Engineer: A cysteine sits in a loop beside an aspartate on our target, a DUF1508 domain-containing protein from Bacteroidota. The binder is a nanobody, and each chain is numbered sequentially.

Target: MILEFTDDEITPIHTKNMKREPTFEIARSRDKKYYWNLKASFGQVLLTSGIYSSKDNCIEGIVLSKESIKNSNFLPQQTTNGEYYIVQISIDCQFLSRSEFYSTKESMEIGLIAIKKCIPIADIFEIL

Starting binder: QVQLQESGGGLVQAGGSLRLSCAASGYTSGIDRMGWYRQAPGKEREFVAAISRRGRTIYADSVKGRFTISRDNAKNTVYLQMNSLKPEDTAVYYCAAHVGGYPEKSYWGQGTQVTVSS

Structure prediction before any mutation:
Amino acid sequence: MILEFTDDEITPIHTKNMKREPTFEIARSRDKKYYWNLKASFGQVLLTSGIYSSKDNCIEGIVLSKESIKNSNFLPQQTTNGEYYIVQISIDCQFLSRSEFYSTKESMEIGLIAIKKCIPIADIFEIL
Amino acid sequence: QVQLQESGGGLVQAGGSLRLSCAASGYTSGIDRMGWYRQAPGKEREFVAAISRRGRTIYADSVKGRFTISRDNAKNTVYLQMNSLKPEDTAVYYCAAHVGGYPEKSYWGQGTQVTVSS
Repeated sequence: MILEFTDDEITPIHTKNMKREPTFEIARSRDKKYYWNLKASFGQVLLTSGIYSSKDNCIEGIVLSKESIKNSNFLPQQTTNGEYYIVQISIDCQFLSRSEFYSTKESMEIGLIAIKKCIPIADIFEIL
Repeated sequence: QVQLQESGGGLVQAGGSLRLSCAASGYTSGIDRMGWYRQAPGKEREFVAAISRRGRTIYADSVKGRFTISRDNAKNTVYLQMNSLKPEDTAVYYCAAHVGGYPEKSYWGQGTQVTVSS
């Protein structure tokens, strides 16, 4: 699924991940369902998806996230405690993902910039 | 170009209801979704609700279960039914229409005041 120009068989197993590229990571929930995280370089979680019943649906969610990167696809919101966060939606208003919580509007704005930079270049990785 | 005209704002007691309307005209065939935002005095504008071309809806957490967005495709009009209103819902409510493309284009109405008295 993922191709790197250094995909030599002699490359140490985890060398690409040790370079800390942005990734869409597919993981299993407690009840054996699927979700994804968008991780920045060095592993900070930028976005977390909802729950999918199958891996195929989860992968389709990632594809849709990659297609949903215009400003209108991101809805800034606040919790009742005044924390800031971002909801990503498709053009058809389908919920895709939610960001981490930010304490200030400024940190949320910086986070959105990071999200929009990471999505196009993040490769899909599966955690078994 | 898209023009948006809001109506239906007013003064209402807490617990009451109001229905806002937003009529779109002009290049309406290009609208991918319409929605409502609000801005209270001294606060930043915040998202309230949106409805897509296919009718899918999404709501801010603060209004879920109390507000309902709907659309009349024949009239190019969206509605916001606001029930169980609270003083915290007091704001100017703005209709928005989003047209896809690069760059994307957003169109805004003039706003309608909603005031909820305690």

Analyst: Every structure and outcome here is computed from a predicted interface rather than measured. Each variant carries replacements in the binder and is compared with its parent, the best design so far.

Engineer: Arg54 in CDR2 rests against target Asp92. Is the binder worse after Arg54 to Lys?

Analyst: No, it is predicted to bind about the same, so the parent stays. Lysine still touches Asp92, suggesting that either long, positive side chain suits this acidic neighbour.

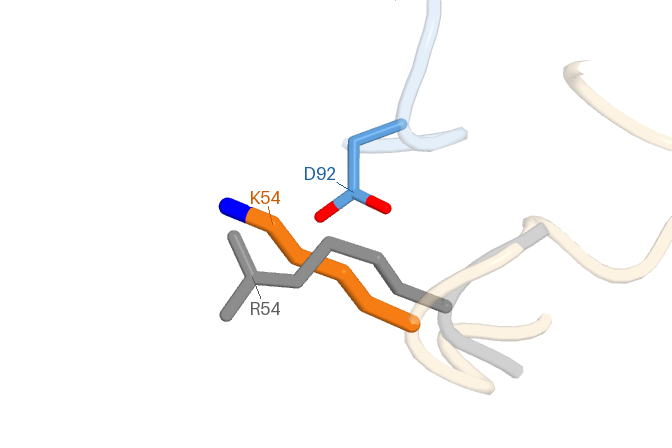
Arg54 to Lys beside target Asp92, with the old side chain gray, the new one orange and the target blue. Each close-up shows one of several predicted models, with close polar atoms joined by dashes; the text goes by what most predictions agree on, which may be fewer bonds.

Engineer: Arg33 in CDR1 hydrogen-bonds to the backbone of target Ser72, a residue that His98 in CDR3 also touches. Arg33 to Asn with His98 to Asp would impair recognition. True?

Analyst: True, predicted recognition is greatly impaired, and no reliable pose emerges. Shorter side chains may fall short of Ser72, though either replacement could be responsible.

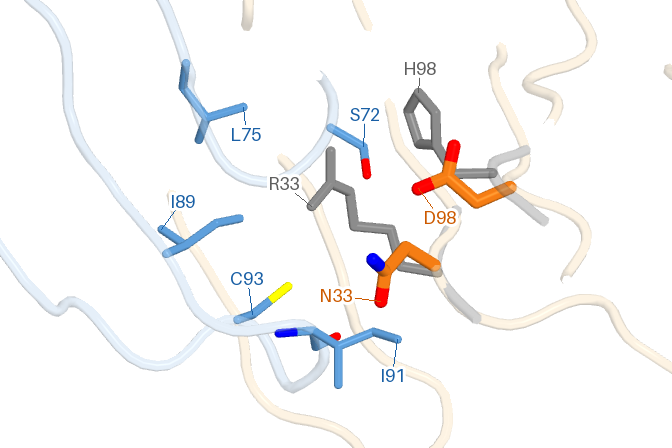
Arg33 to Asn and His98 to Asp, overlaid on the parent's pose near target Ser72, Ile89 and Cys93.

Engineer: Binder Arg56 makes a salt bridge with target Asp92, hydrogen-bonds to its backbone and touches Cys93 and Gln94. Binder Gly101 grazes target Lys70. Would Arg56 to Leu with Gly101 to Leu hurt the grip?

Analyst: Yes, modelled binding weakens sharply, leaving the pose uncertain. Leucine cannot pair with the aspartate's charge, and losing glycine might also distort CDR3.

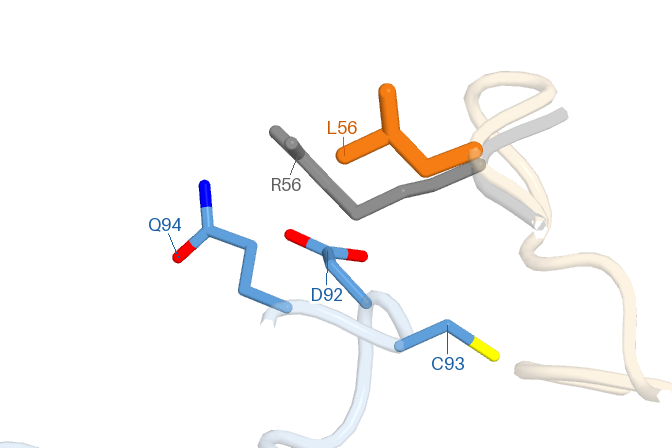
Arg56 to Leu beside target Asp92, Cys93 and Gln94.

Engineer: Take Arg33 to His alone, at the contact with target Ser72. Would this variant outcompete the parent?

Analyst: No, it is predicted to lose. Its placement is unresolved, but histidine is shorter and mostly uncharged, so arginine's reach or charge probably matters.

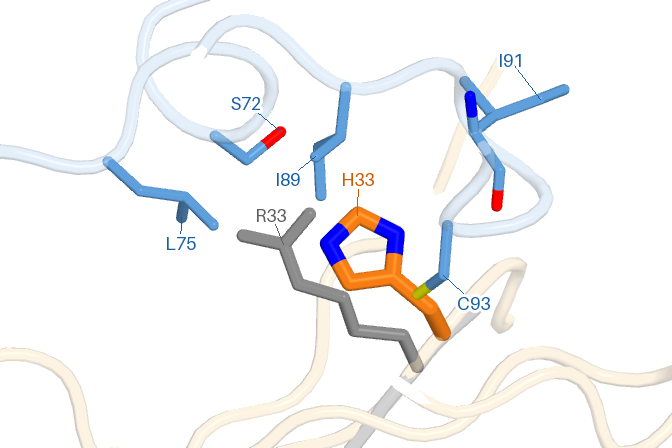
Arg33 to His near target Ser72, Ile89 and Cys93.

Engineer: Ile58 in CDR2 lies against target Leu75, Ile89 and Cys93. Is Ile58 to Leu neutral for binding?

Analyst: No, it is predicted to be highly detrimental. There is no dependable pose to explain why. The two side chains are similarly greasy and equal in size, which suggests that this hydrophobic patch is sensitive to shape.

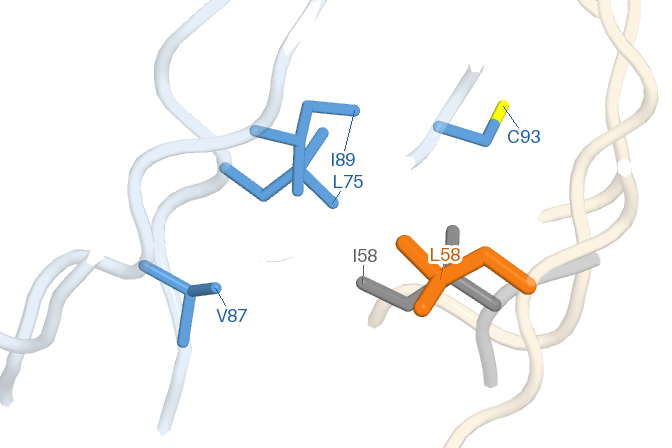
Ile58 to Leu beside target Leu75, Val87, Ile89 and Cys93.

Engineer: In CDR1, Asp32 touches target Ile91, while Arg33 hydrogen-bonds to target Ser72. Is the binder worse after Asp32 to Glu with Arg33 to Tyr?

Analyst: Yes, it is expected to bind worse, with no settled pose. A rigid ring may be a poor substitute for flexible arginine, as histidine seems to be, but the two replacements are not separated here.

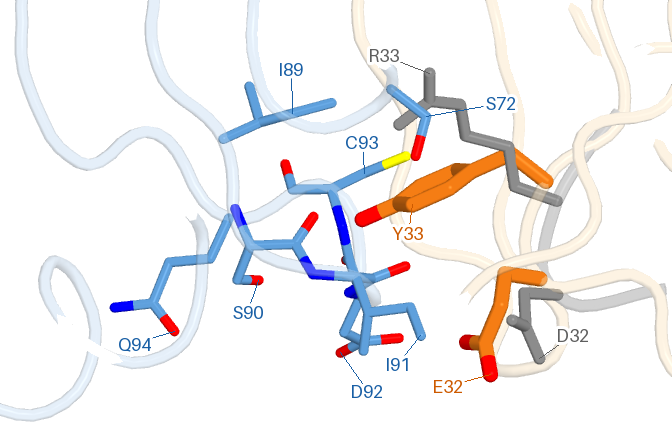
Asp32 to Glu and Arg33 to Tyr, overlaid on the parent's pose near target Ser72 and Ile91.

Engineer: Binder Asp32 meets target Ile91, and binder Thr57 just brushes target Cys93. Asp32 to Ser with Thr57 to Ala would impair recognition. True?

Analyst: True, computed recognition suffers badly, and the binder cannot be placed with confidence. The old contacts do not explain so large a loss or single out either replacement.

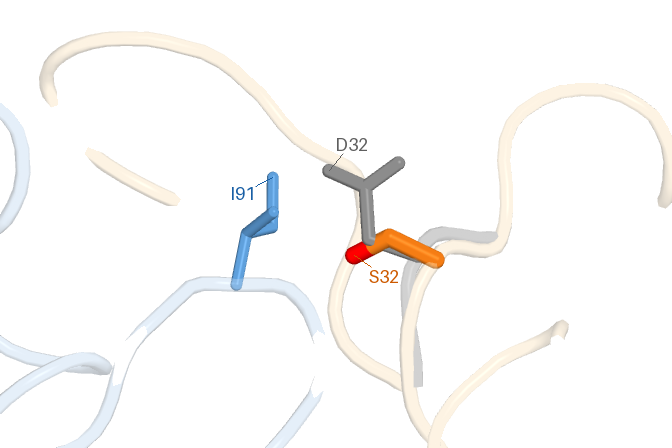
Asp32 to Ser, overlaid on the parent's pose beside target Ile91.

Engineer: Ser52 in CDR2 hydrogen-bonds to target Asp92 and touches Cys93. Would Ser52 to Arg hurt the grip?

Analyst: Yes, predicted binding is far weaker, without a trustworthy pose. A positive charge looks attractive beside aspartate, but arginine probably cannot fit where little serine makes its bond.

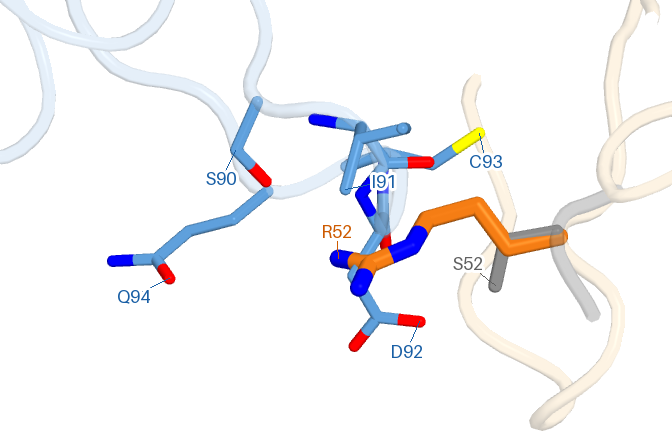
Ser52 to Arg, overlaid on the parent's pose near target Asp92 and Cys93.

Engineer: In CDR3, Tyr102 leans on target Lys70, which Gly100 only skims. Would a variant with Gly100 to Gln and Tyr102 to Gln outcompete the parent?

Analyst: No, it is expected to lose heavily, and its pose is unclear. The ring may support lysine's hydrocarbon stem, or glycine may permit a bend that the loop needs.

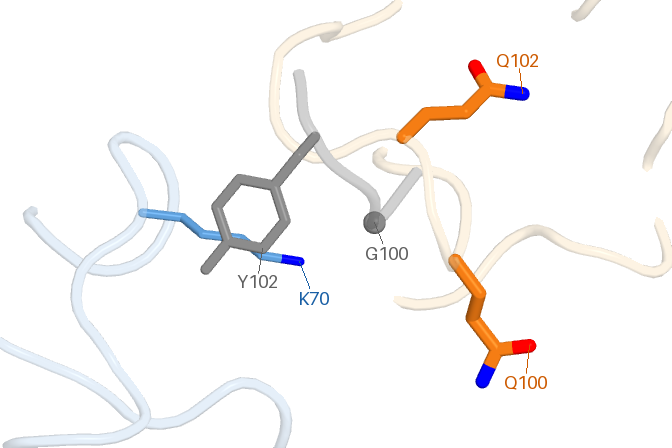
Gly100 to Gln and Tyr102 to Gln, overlaid on the parent's pose beside target Lys70.

Engineer: Ala50 in CDR2 scarcely reaches target Cys93. Is Ala50 to Val neutral?

Analyst: No, it is very detrimental in the prediction, which yields no convincing pose. A light contact need not mean spare room, and valine's branch may crowd the target or neighbouring binder residues.

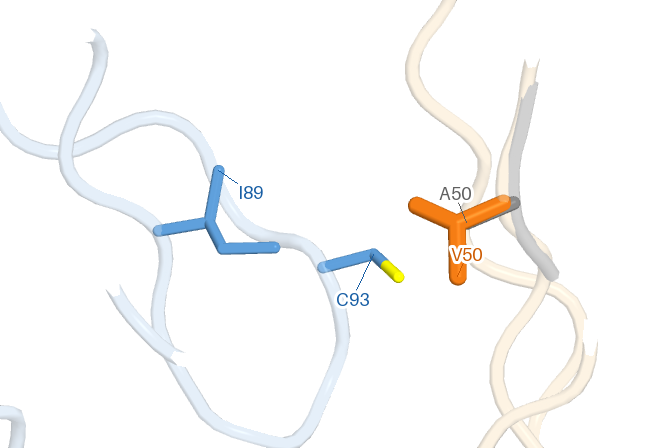
Ala50 to Val, overlaid on the parent's pose near target Ile89 and Cys93.

Engineer: Binder Asp32 contacts target Ile91, and binder Ile58 meets target Leu75, Ile89 and Cys93. Is the binder worse after Asp32 to Glu with Ile58 to Phe?

Analyst: No, it is predicted to bind better, and this variant becomes the parent. Glu32 still touches Ile91, while Phe58 lies against target Leu75, Val87, Ile89 and Phe95. Elsewhere, binder Arg56 loses contact with target Gln94, and binder Glu104 loses its hydrogen bond to the backbone of target Asn71. The broad ring plausibly covers the hydrophobic patch better than isoleucine or leucine, though neither replacement is tested alone.

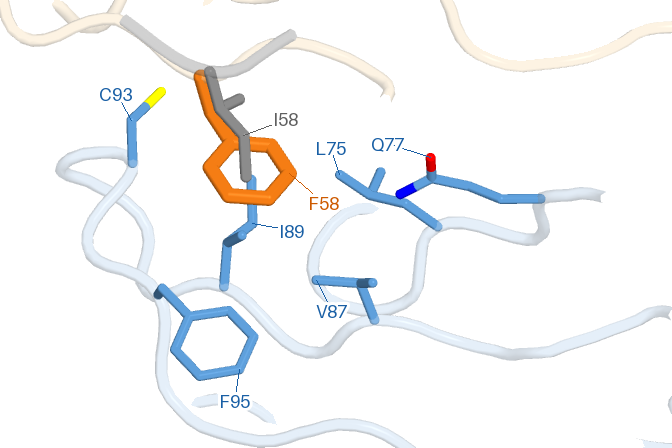
Ile58 to Phe among target Leu75, Val87, Ile89 and Phe95.

Engineer: In this parent, Arg33 hydrogen-bonds to target Ser72 and the Ser90 backbone, and touches Ile89 and Cys93. Arg33 to Val would impair recognition. True?

Analyst: True, modelled recognition is severely impaired, and no firm pose is found. Valine's short side chain cannot form those bonds. Every variant lacking Arg33 fares worse, consistent with a need for a long hydrogen-bond donor.

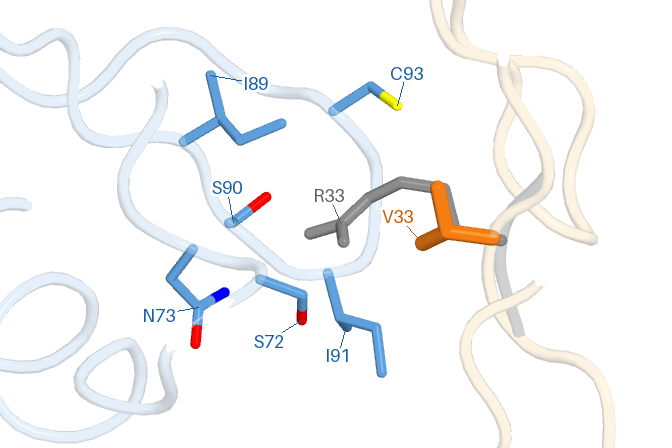
Arg33 to Val, overlaid on the parent's pose near target Ser72, Ile89, Ser90 and Cys93.

Engineer: Binder Glu32 touches target Ile91, and binder Arg54 touches target Asp92. Would Glu32 to Met with Arg54 to Lys hurt the grip?

Analyst: Yes, predicted binding weakens. Both contacts persist, so they do not explain the loss. Lys54 makes little difference in the starting design, which casts suspicion on Met32, but the parent here is different.

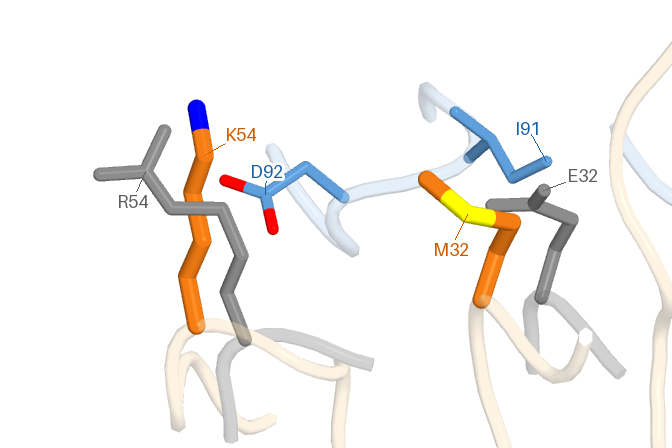
Glu32 to Met and Arg54 to Lys beside target Ile91 and Asp92.

Engineer: Binder Arg56 still forms its salt bridge with target Asp92. Would the Arg56 to Lys variant outcompete the parent?

Analyst: Yes, the prediction suggests it would, and it becomes the parent. Lys56 touches Asp92 without the salt bridge, which binder Arg54 now makes instead. The slimmer lysine may let that arginine approach while keeping positive charge nearby.

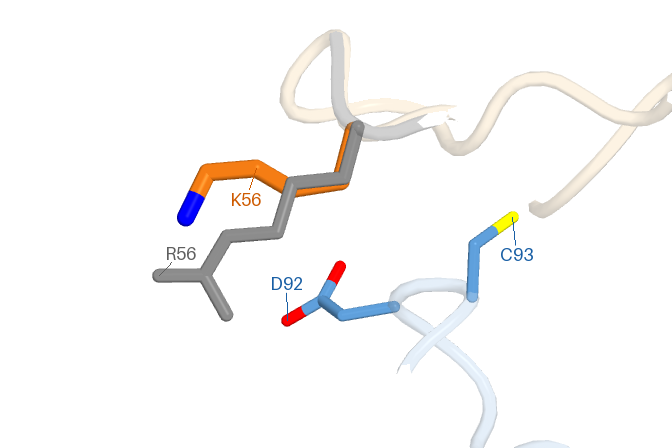
Arg56 to Lys beside target Asp92 and Cys93.

Engineer: Binder Ser52 retains its hydrogen bond to target Asp92. Is Ser52 to Ile neutral?

Analyst: No, it is computed to be strongly detrimental, with the pose left in doubt. Like arginine, isoleucine adds bulk and removes the hydroxyl, and either could account for the loss.

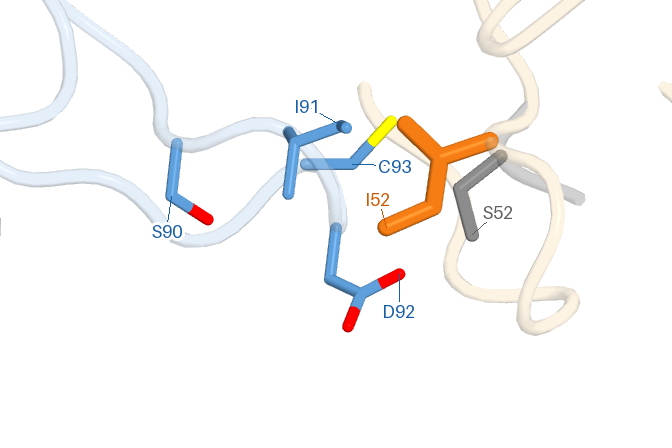
Ser52 to Ile, overlaid on the parent's pose near target Asp92 and Cys93.

Engineer: Which design is best overall?

Analyst: The one carrying Asp32 to Glu, Arg56 to Lys and Ile58 to Phe. It is predicted to bind far better than the start, with a confidently modelled interface.

Its sequence: QVQLQESGGGLVQAGGSLRLSCAASGYTSGIERMGWYRQAPGKEREFVAAISRRGKTFYADSVKGRFTISRDNAKNTVYLQMNSLKPEDTAVYYCAAHVGGYPEKSYWGQGTQVTVSS

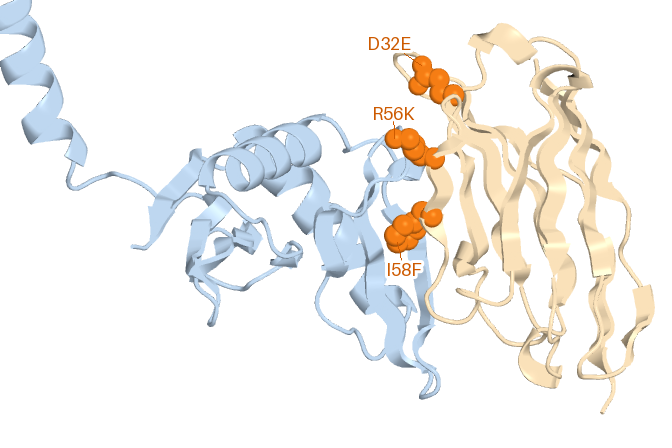
The whole final complex, with the target pale blue, the binder pale orange and side chains that differ from the start as orange spheres.

Engineer: What does this target want from a binder?

Analyst: The predictions favor an aromatic ring at binder position 58, over target Leu75, Val87, Ile89, Cys93 and Phe95, together with glutamate at 32 beside target Ile91. Around target Asp92 they favor a small hydrogen-bonding serine at 52 and positive side chains at 54 and 56, best as arginine and lysine respectively. Target Ser72 is held by the binder's long Arg33, with His98 and Glu104 alongside.

The binder's framework also takes part, with Glu44 pairing with target Lys105 and Phe47 resting on target Leu75, though no variant probes those positions.

The predictions argue against replacing Arg33, adding bulk at 50 or 52, or putting leucine at 58. Variants that alter His98 or Gly100 through Tyr102 also fare badly, but those replacements all come in pairs, so the case for keeping each residue is less certain.